# Designing a minibinder against RsfS

The target is the bacterial ribosomal silencing factor RsfS.

Target sequence: MREQAIDTQEQARLAFEACIDKKGQDIRLLGVGDLTIVAEYFVICTALSPQQARGIAEAVRHTLKEKCGRLPLAIEGGDSGWWVLVDYGDFICHIFLEEARQYYAIEQTWADARELAKFDARLLRKAE

Starting binder sequence: SKAEAREAAKEKAKKLRRLKGKEKKEAGEVLEALSKLSPDDIAARDKVVNASDLSEDVKDTIRQIHDQARKLGPEEFKKVLGELAFLLRAPQ

This is the structural model for those sequences.
């Protein structure tokens, strides 16, 4: 079957969904193209352990390869699992341990970004 | 135009994002240092870049990114270089 082009936003959404599938926490899909030149979208996810961070990163990589034929420019941080970065060029997936997410102050840095999606299992349980 | 400068900086930044290991980290450290300088201080830019252990191709790429970013004005200049520096310095 021939590979078909899938736009960058849909690719980032698939990465966001892969984070959900691997039980990532506090997952956000952000539109950042009007705030920075480095990417159009960020997927930001908290992992509970280095092992989970690596597992989430692998799930993102697998999903993008299988569904889009896309390979990342780089994957960084996998050895430590503190901050794992899967760089697709036009979007970037950031997988942080909770302490790392607080240390880098991601919520403050990107407070002005357009939130395109959010997943938080705690919020889903409360809303039920 | 500023739009053209952003696009040029974005394309050059991809070269740095493909780097690996110590060279990627050092490129990020250089960009972080440059982000704290006045955009117009080319002598300081060159002093920082030339002191690094980076290859000449990477040094040229950083100079080109700096050339484009300074066209964006001082606030955006600092943000662009700082954000790229942050990305390149991710833990290994």
């Amino acid at each position: 079957m021939r590979e078909q082009a899938i736009d960058t936003q849909e690719q980032a959404r698939l990465a966001f969904e892969a984070c959900i599938d691997k039980k990532g926490q506090d997952i956000r899909l952000l539109g950042v193209g009007d705030l920075t030149i480095v990417a159009e979208y960020f997927v930001i996810c908290t992992a509970l352990s280095p092992q989970q961070a690596r597992g989430i990163a692998e799930a993102v990589r697998h999903t993008l390869k299988e569904k889009c034929g896309r390979l990342p420019l780089a994957i960084e941080g996998g050895d430590s699992g503190w901050w794992v970065l899967v760089d697709y060029g036009d979007f970037i997936c950031h997988i942080f341990l909770e302490e790392a997410r607080q240390y880098y102050a991601i919520e403050q840095t990107w407070a002005d970004a357009r939130e395109l999606a959010k997943f938080d299992a705690r919020l889903l349980r409360k809303a039920e | 135009s500023k739009a053209e400068a952003r696009e040029a900086a974005k394309e050059k930044a991809k070269k740095l994002r493909r780097l690996k290991g110590k060279e990627k980290k050092e490129a990020g450290e250089v960009l972080e240092a440059l982000s704290k300088l006045s955009p117009d201080d080319i002598a300081a830019r060159d002093k920082v870049v030339n002191a690094s252990d980076l290859s000449e191709d990477v040094k040229d790429t950083i100079r080109q990114i700096h050339d484009q970013a300074r066209k964006l004005g001082p606030e955006e200049f600092k943000k662009v270089l700082g954000e790229l520096a942050f990305l390149l310095r991710a833990p290994q």

All structures and binding effects described here come from prediction, not measurement.

## Variant 1

Three substitutions alter the binder's fifth helix: glutamate 83 to tryptophan, phenylalanine 86 to leucine and leucine 87 to tryptophan. Glu83 hydrogen-bonds to target Thr36, Phe86 rests on target Trp83 and Tyr104, and Leu87 meets target Leu85 and Ile92.

For this variant, the interface is predicted to bind far worse, and no reliable pose emerges. Two bulky indole rings may crowd the surface. The starting design remains the incumbent, the best so far.

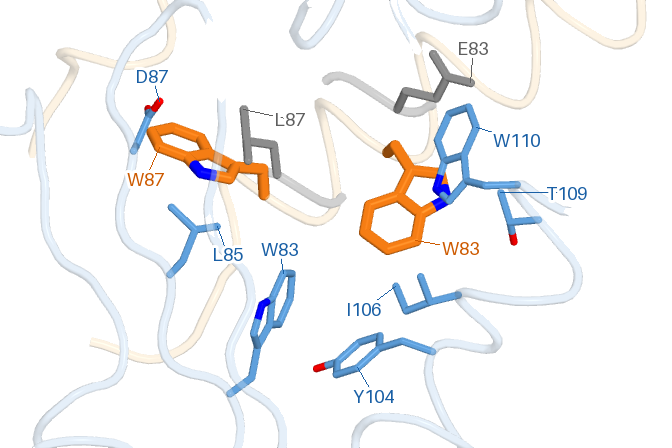
Glutamate 83 and leucine 87 to tryptophan near target Trp83, Leu85 and Trp110, with old side chains gray, new ones orange and target residues blue. Only one of the repeated predictions is pictured each time, with dashes for its possible hydrogen bonds; the description keeps to bonds found in a majority of the models.

## Variant 2

The binder changes lysine 14 to alanine and lysine 79 to arginine. Lys14, in helix 1, forms a salt bridge with target Asp90; Lys79, in helix 5, hydrogen-bonds to the backbone of target Leu35.

Predicted affinity falls sharply, leaving no trustworthy pose. Alanine cannot make the salt bridge, and arginine's broader tip may fit poorly; either could be responsible.

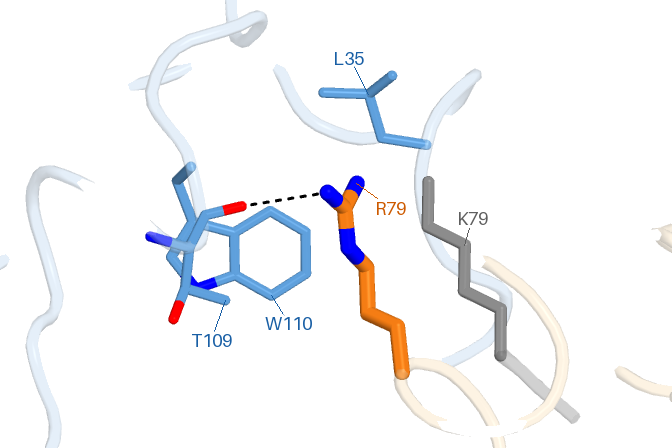
Lysine 79 to arginine, with target Leu35, Thr109 and Trp110.

## Variant 3

Here the substitutions are arginine 17 to asparagine, leucine 87 to valine and glutamine 92 to arginine. Arg17 pairs with target Asp87 and hydrogen-bonds to the backbone of target Val38 and Gly89. Leu87 contacts target Leu85 and Ile92, while terminal Gln92 only grazes the target.

With these included, the binder is expected to fall far short of the incumbent, and its placement is uncertain. Short, neutral asparagine probably cannot replace arginine's network, though the other substitutions may contribute.

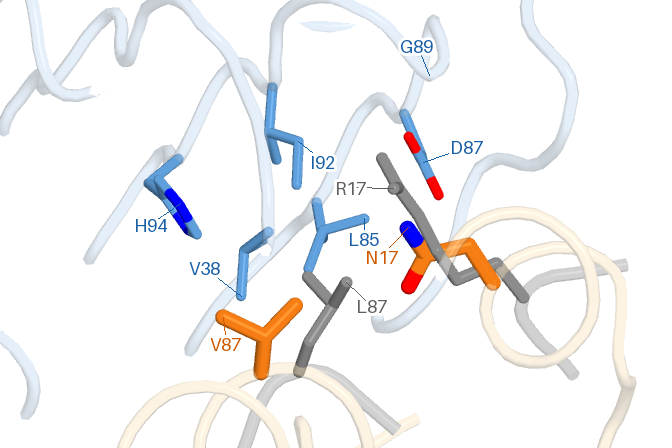
Arginine 17 to asparagine and leucine 87 to valine, with target Val38, Leu85, Asp87 and Gly89.

## Variant 4

This variant takes alanine 9 to serine, proline 91 to serine and glutamine 92 to leucine. Ala9 brushes target Ile37, Pro91 lies against target Trp83, and Gln92 skims target Glu76, Gly77 and Ser80.

The substitutions compromise predicted affinity. Ser9 packs against target Ile37, but Ser91 shifts to target Glu76, Leu92 finds no stable partner, and binder Lys79 loses its hydrogen bond. Removing proline's ring from the tryptophan plausibly loosens the tail.

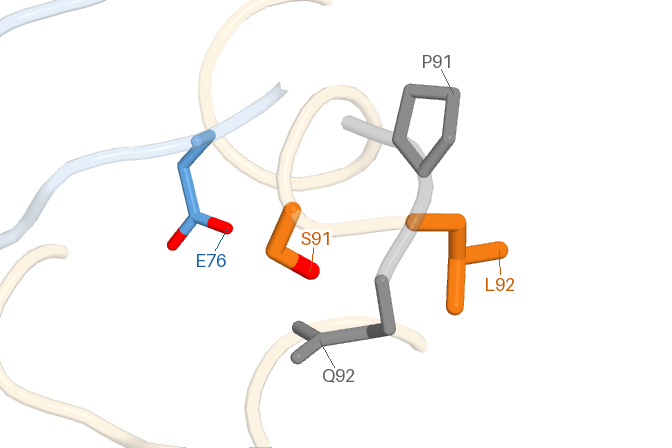
Proline 91 to serine and glutamine 92 to leucine near target Glu76, with the old binder superimposed on the new pose.

## Variant 5

Helix 5 receives glutamate 83 to aspartate and arginine 89 to isoleucine. Glu83 hydrogen-bonds to target Thr36; Arg89 has no lasting target contact.

The modelled interface binds far better, and this variant becomes the incumbent. Asp83 keeps the hydrogen bond, Ile89 stays off the target, and binder Gln92 now packs against target Trp82. A shorter acid may make the same bond while giving up less flexibility, but the contacts do not explain so large a gain or apportion it.

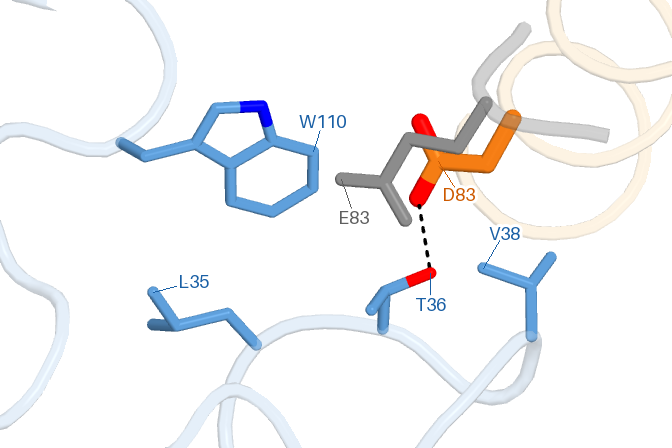
Glutamate 83 to aspartate, with target Leu35, Thr36, Val38 and Trp110.

## Variant 6

The next substitutions are alanine 9 to leucine and alanine 90 to glutamate. Ala9 grazes target Ile37. In the incumbent, Ala90 sits against target Trp83 and Tyr104, its backbone hydrogen-bonding to the tyrosine.

Predicted affinity rises, and both substitutions carry forward. Glu90 keeps those contacts and adds a side-chain hydrogen bond to target Tyr104, while Leu9 still only brushes target Ile37. Glutamate probably suits this spot because its methylenes can cover aromatic rings while its carboxylate accepts a hydrogen bond.

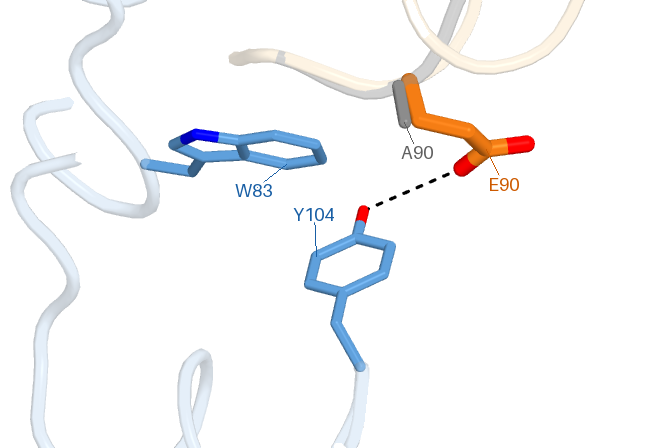
Alanine 90 to glutamate, with target Trp83 and Tyr104.

## Variant 7

Now glutamate 90 goes to proline and proline 91 to alanine. Glu90 engages target Trp83 and Tyr104, and Pro91 covers target Trp83 and Leu85.

With this pair, the binder is expected to track the incumbent closely, and it does not displace it. Pro90 takes over packing on target Trp83 and Leu85 and bonds backbone to backbone with target Gly77, while binder Ile89 reaches target Trp83 and Tyr104. This rearrangement apparently offsets the lost hydrogen bonds, including those to target Tyr104.

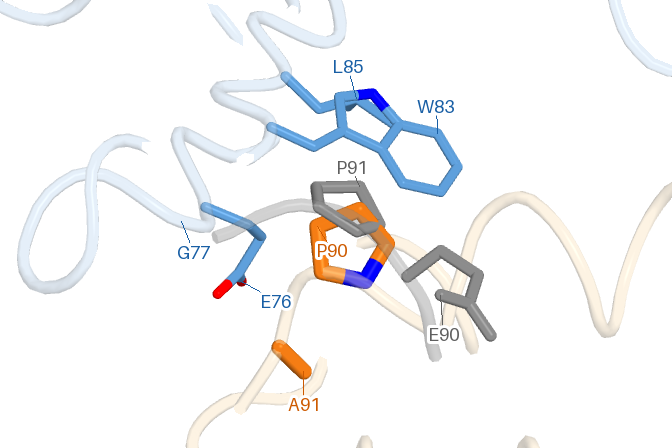
Glutamate 90 to proline and proline 91 to alanine near target Glu76, Gly77, Trp83 and Leu85, with the old binder superimposed on the new pose.

## Variant 8

This variant combines valine 80 to glutamine with glutamate 90 to alanine. Val80 packs against target Ile37; Glu90 hydrogen-bonds to target Tyr104 and touches target Trp83.

The combination weakens predicted binding. Gln80 adds hydrogen bonds to the backbone of target Leu35 and Ile37, but Ala90 retains only target Trp83, and binder Gln92 loses its backbone bonds to target Trp82 and Trp83. The losses around the tail seem to outweigh the gains.

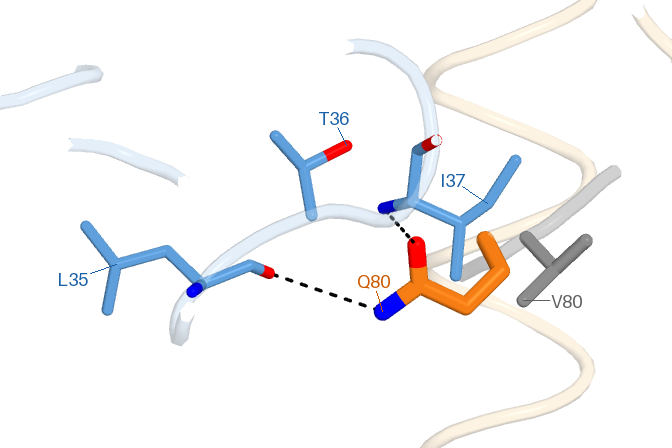
Valine 80 to glutamine, with target Leu35, Thr36 and Ile37.

## Variant 9

Helix 1 receives lysine 14 to glutamate and arginine 17 to tyrosine. The original residues form salt bridges with target Asp90 and Asp87, respectively, and both touch target Gly89.

The interface is computed to bind far worse, with no dependable pose. Both positive charges disappear, and an acid placed near target Asp90 is likely to be repelled.

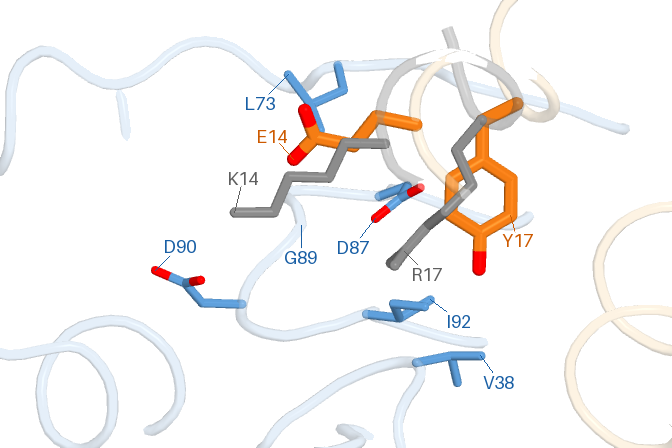
Arginine 17 to tyrosine and lysine 14 to glutamate, with target Val38, Asp87, Gly89 and Asp90.

## Variant 10

Valine 80 to glutamine returns, this time with histidine 66 to phenylalanine. Val80 contacts target Ile37, whereas His66, in helix 4, has no consistent target partner.

Predicted affinity holds steady, and the incumbent stays. Gln80 again bonds to the backbone of target Leu35 and Ile37; Phe66 remains uninvolved. The extra bonds may merely repay the cost of removing water from a polar group. The comparison also points toward Ala90 as the liability in variant 8.

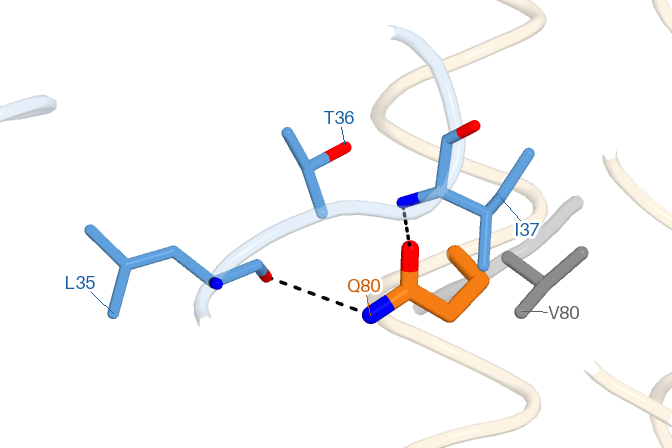
Valine 80 to glutamine beside target Leu35, Thr36 and Ile37.

## Variant 11

The substitutions are arginine 17 to asparagine, arginine 18 to alanine and glutamine 92 to asparagine. Arg17 holds target Asp87 and nearby backbone, Arg18 leans on target Leu73, and Gln92 pairs its backbone with target Trp82 and Trp83.

Carrying these, the binder is predicted to underperform the incumbent badly and has no convincing pose. Every replacement of Arg17 has ended this way, suggesting an anchor, although it is never changed alone.

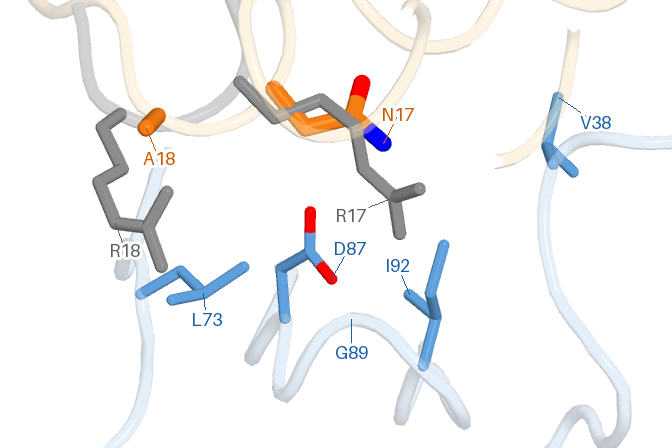
Arginine 17 to asparagine and arginine 18 to alanine, with target Val38, Leu73, Asp87 and Gly89.

## Variant 12

Two loop positions change: leucine 19 to lysine and glutamine 92 to phenylalanine. Leu19 brushes target Glu76. Gln92 packs against target Trp82, and its backbone bonds to target Ser80, Trp82 and Trp83.

The pair reduces predicted affinity. Lys19 forms no salt bridge, and Phe92 merely skims target Glu76, the terminal hydrogen bonds gone. A side chain can apparently decide whether its backbone is positioned to bond.

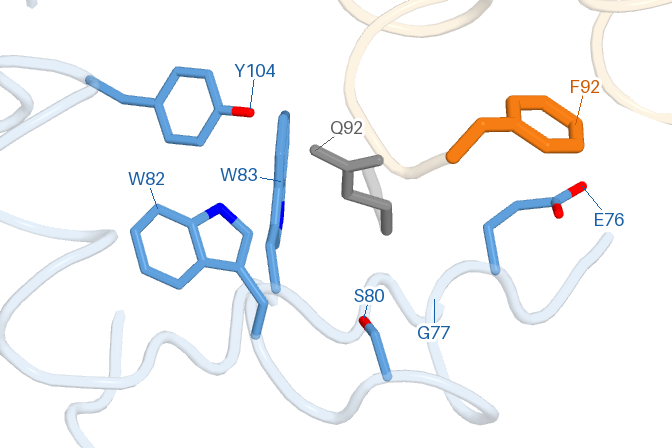
Glutamine 92 to phenylalanine, with target Glu76, Ser80, Trp82 and Trp83.

## Variant 13

Here lysine 24 goes to serine and valine 80 to glycine. Lys24, in helix 2, forms a salt bridge with target Glu76, and Val80 rests on target Ile37.

The modelled interface binds far worse. Ser24 no longer holds the target, and Gly80 hardly meets target Ile37. Losing both a charge pair and nonpolar cover is the likely cause, and glycine may also destabilize helix 5.

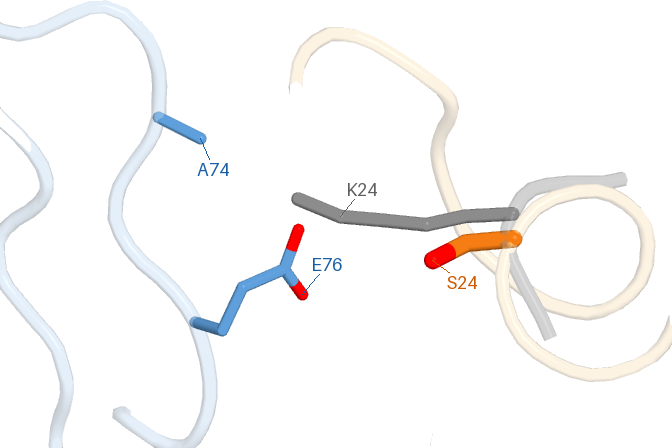
Lysine 24 to serine, with target Ala74 and Glu76.

## Variant 14

This variant takes leucine 9 to methionine, arginine 18 to glutamine and leucine 87 to phenylalanine. Leu9 grazes target Ile37, Arg18 contacts target Leu73, and Leu87 meets target Leu85 and Ile92.

Computed affinity falls. Met9 and Gln18 keep their predecessors' contacts, but Phe87 moves to target Val38, Phe42, Trp83, His94 and Trp110. Binder Glu90 loses its side-chain hydrogen bond, and Gln92 its backbone pairing. The ring may gain contacts at the price of displacing the tail.

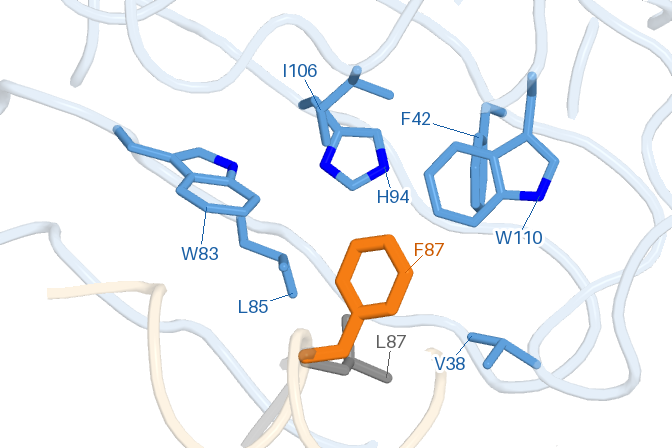
Leucine 87 to phenylalanine, with target Val38, Phe42, Trp83, Leu85, His94 and Trp110.

## Variant 15

The substitutions are alanine 13 to serine, phenylalanine 86 to leucine and leucine 87 to isoleucine. Ala13 has no persistent target contact, Phe86 lies on target Trp83 and Tyr104, and Leu87 on target Leu85 and Ile92.

With all three, the binder is predicted to outbind the incumbent, which it replaces. Leu86 keeps both aromatic partners, Ile87 keeps target Leu85, and Ser13 brushes target Ile37, against which binder Leu9 now packs. Medium-sized aliphatic groups may seat the helix better, though no substitution is isolated. Leu86 alone is therefore unlikely to explain variant 1.

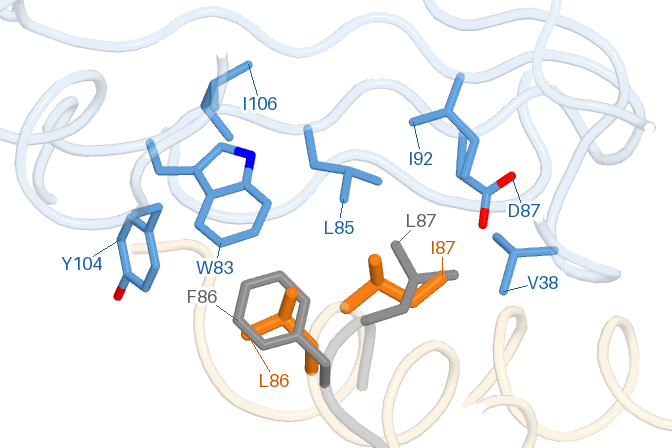
Leucine 87 to isoleucine and phenylalanine 86 to leucine, with target Trp83, Leu85, Ile92 and Tyr104.

## Variant 16

Next come leucine 9 to glutamate and lysine 79 to phenylalanine. Leu9 packs against target Ile37, and Lys79 hydrogen-bonds to the backbone of target Leu35.

The substitutions severely compromise predicted affinity, and no credible pose remains. Glutamate puts charge beside a nonpolar side chain, and phenylalanine cannot donate lysine's bond. Since variant 2 also loses its pose with arginine at 79, lysine's shape may matter too.

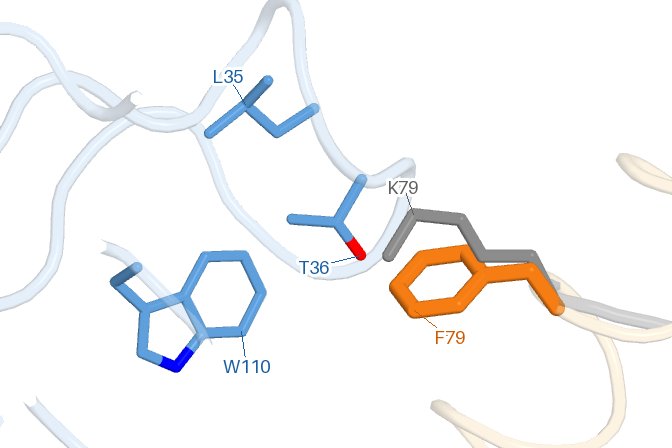
Lysine 79 to phenylalanine near target Leu35, Thr36 and Trp110, with the variant superimposed on the earlier design's pose.

## Variant 17

The binder changes leucine 19 to tyrosine and proline 91 to isoleucine. Leu19 skims target Glu76, while Pro91 packs against target Glu76, Trp83 and Leu85.

This interface is predicted to bind far worse. Tyr19 adds no contact, Ile91 loses target Trp83, binder Ile87 leaves target Leu85, and Gln92 loses its backbone bond to target Trp82. A proline ring near the end of helix 5, preserved by a shift in variant 7, may help organize the tail.

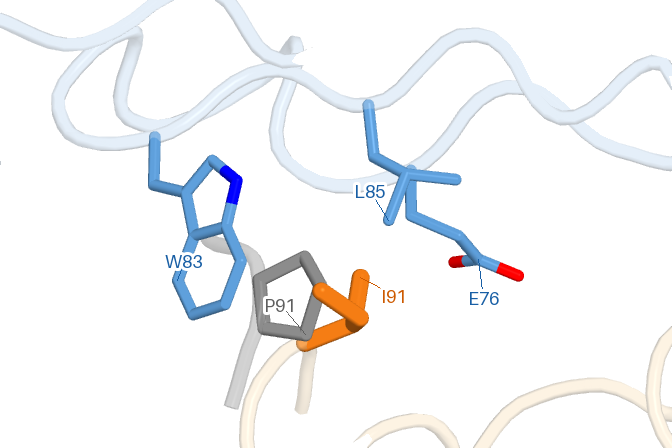
Proline 91 to isoleucine, with target Glu76, Trp83 and Leu85.

## The resulting design

Variant 15 is the best overall, carrying the substitutions of variants 5, 6 and 15. It has a confidently modelled interface and far better predicted binding than the start.

Final binder sequence: SKAEAREALKEKSKKLRRLKGKEKKEAGEVLEALSKLSPDDIAARDKVVNASDLSEDVKDTIRQIHDQARKLGPEEFKKVLGDLALILIEPQ

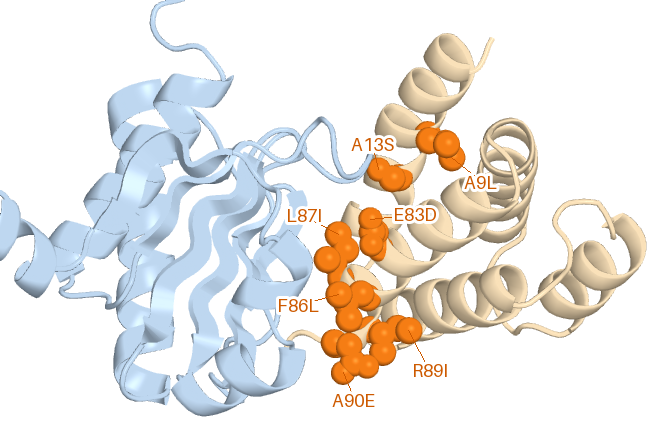
The final complex, with the target pale blue, the binder pale orange and side chains that differ from the start as orange spheres.

## What RsfS asks of a binder

Because substitutions come in groups, each positional preference is an inference. The predictions favor positive side chains facing the target's acids: binder Lys10 with Glu40, Lys14 with Asp90, Lys24 with Glu76, and especially Arg17 with Asp87 and the neighboring backbone.

Along the target loop from Leu35 to Ile37, they favor lysine at binder position 79, aspartate at 83, and cover for Ile37 from Leu9 and Val80, with glutamine tolerated at 80. Over target Trp83, Leu85 and Tyr104, they favor binder Leu86, Ile87, Glu90 and Pro91, with Gln92 pairing its backbone with the target's strand.

The predictions argue against removing the salt bridges, placing aromatic rings at binder positions 79, 83, 87 or 92, putting glycine at 80, or stripping proline from the tail. They favor new contacts only where the existing anchors stay in place.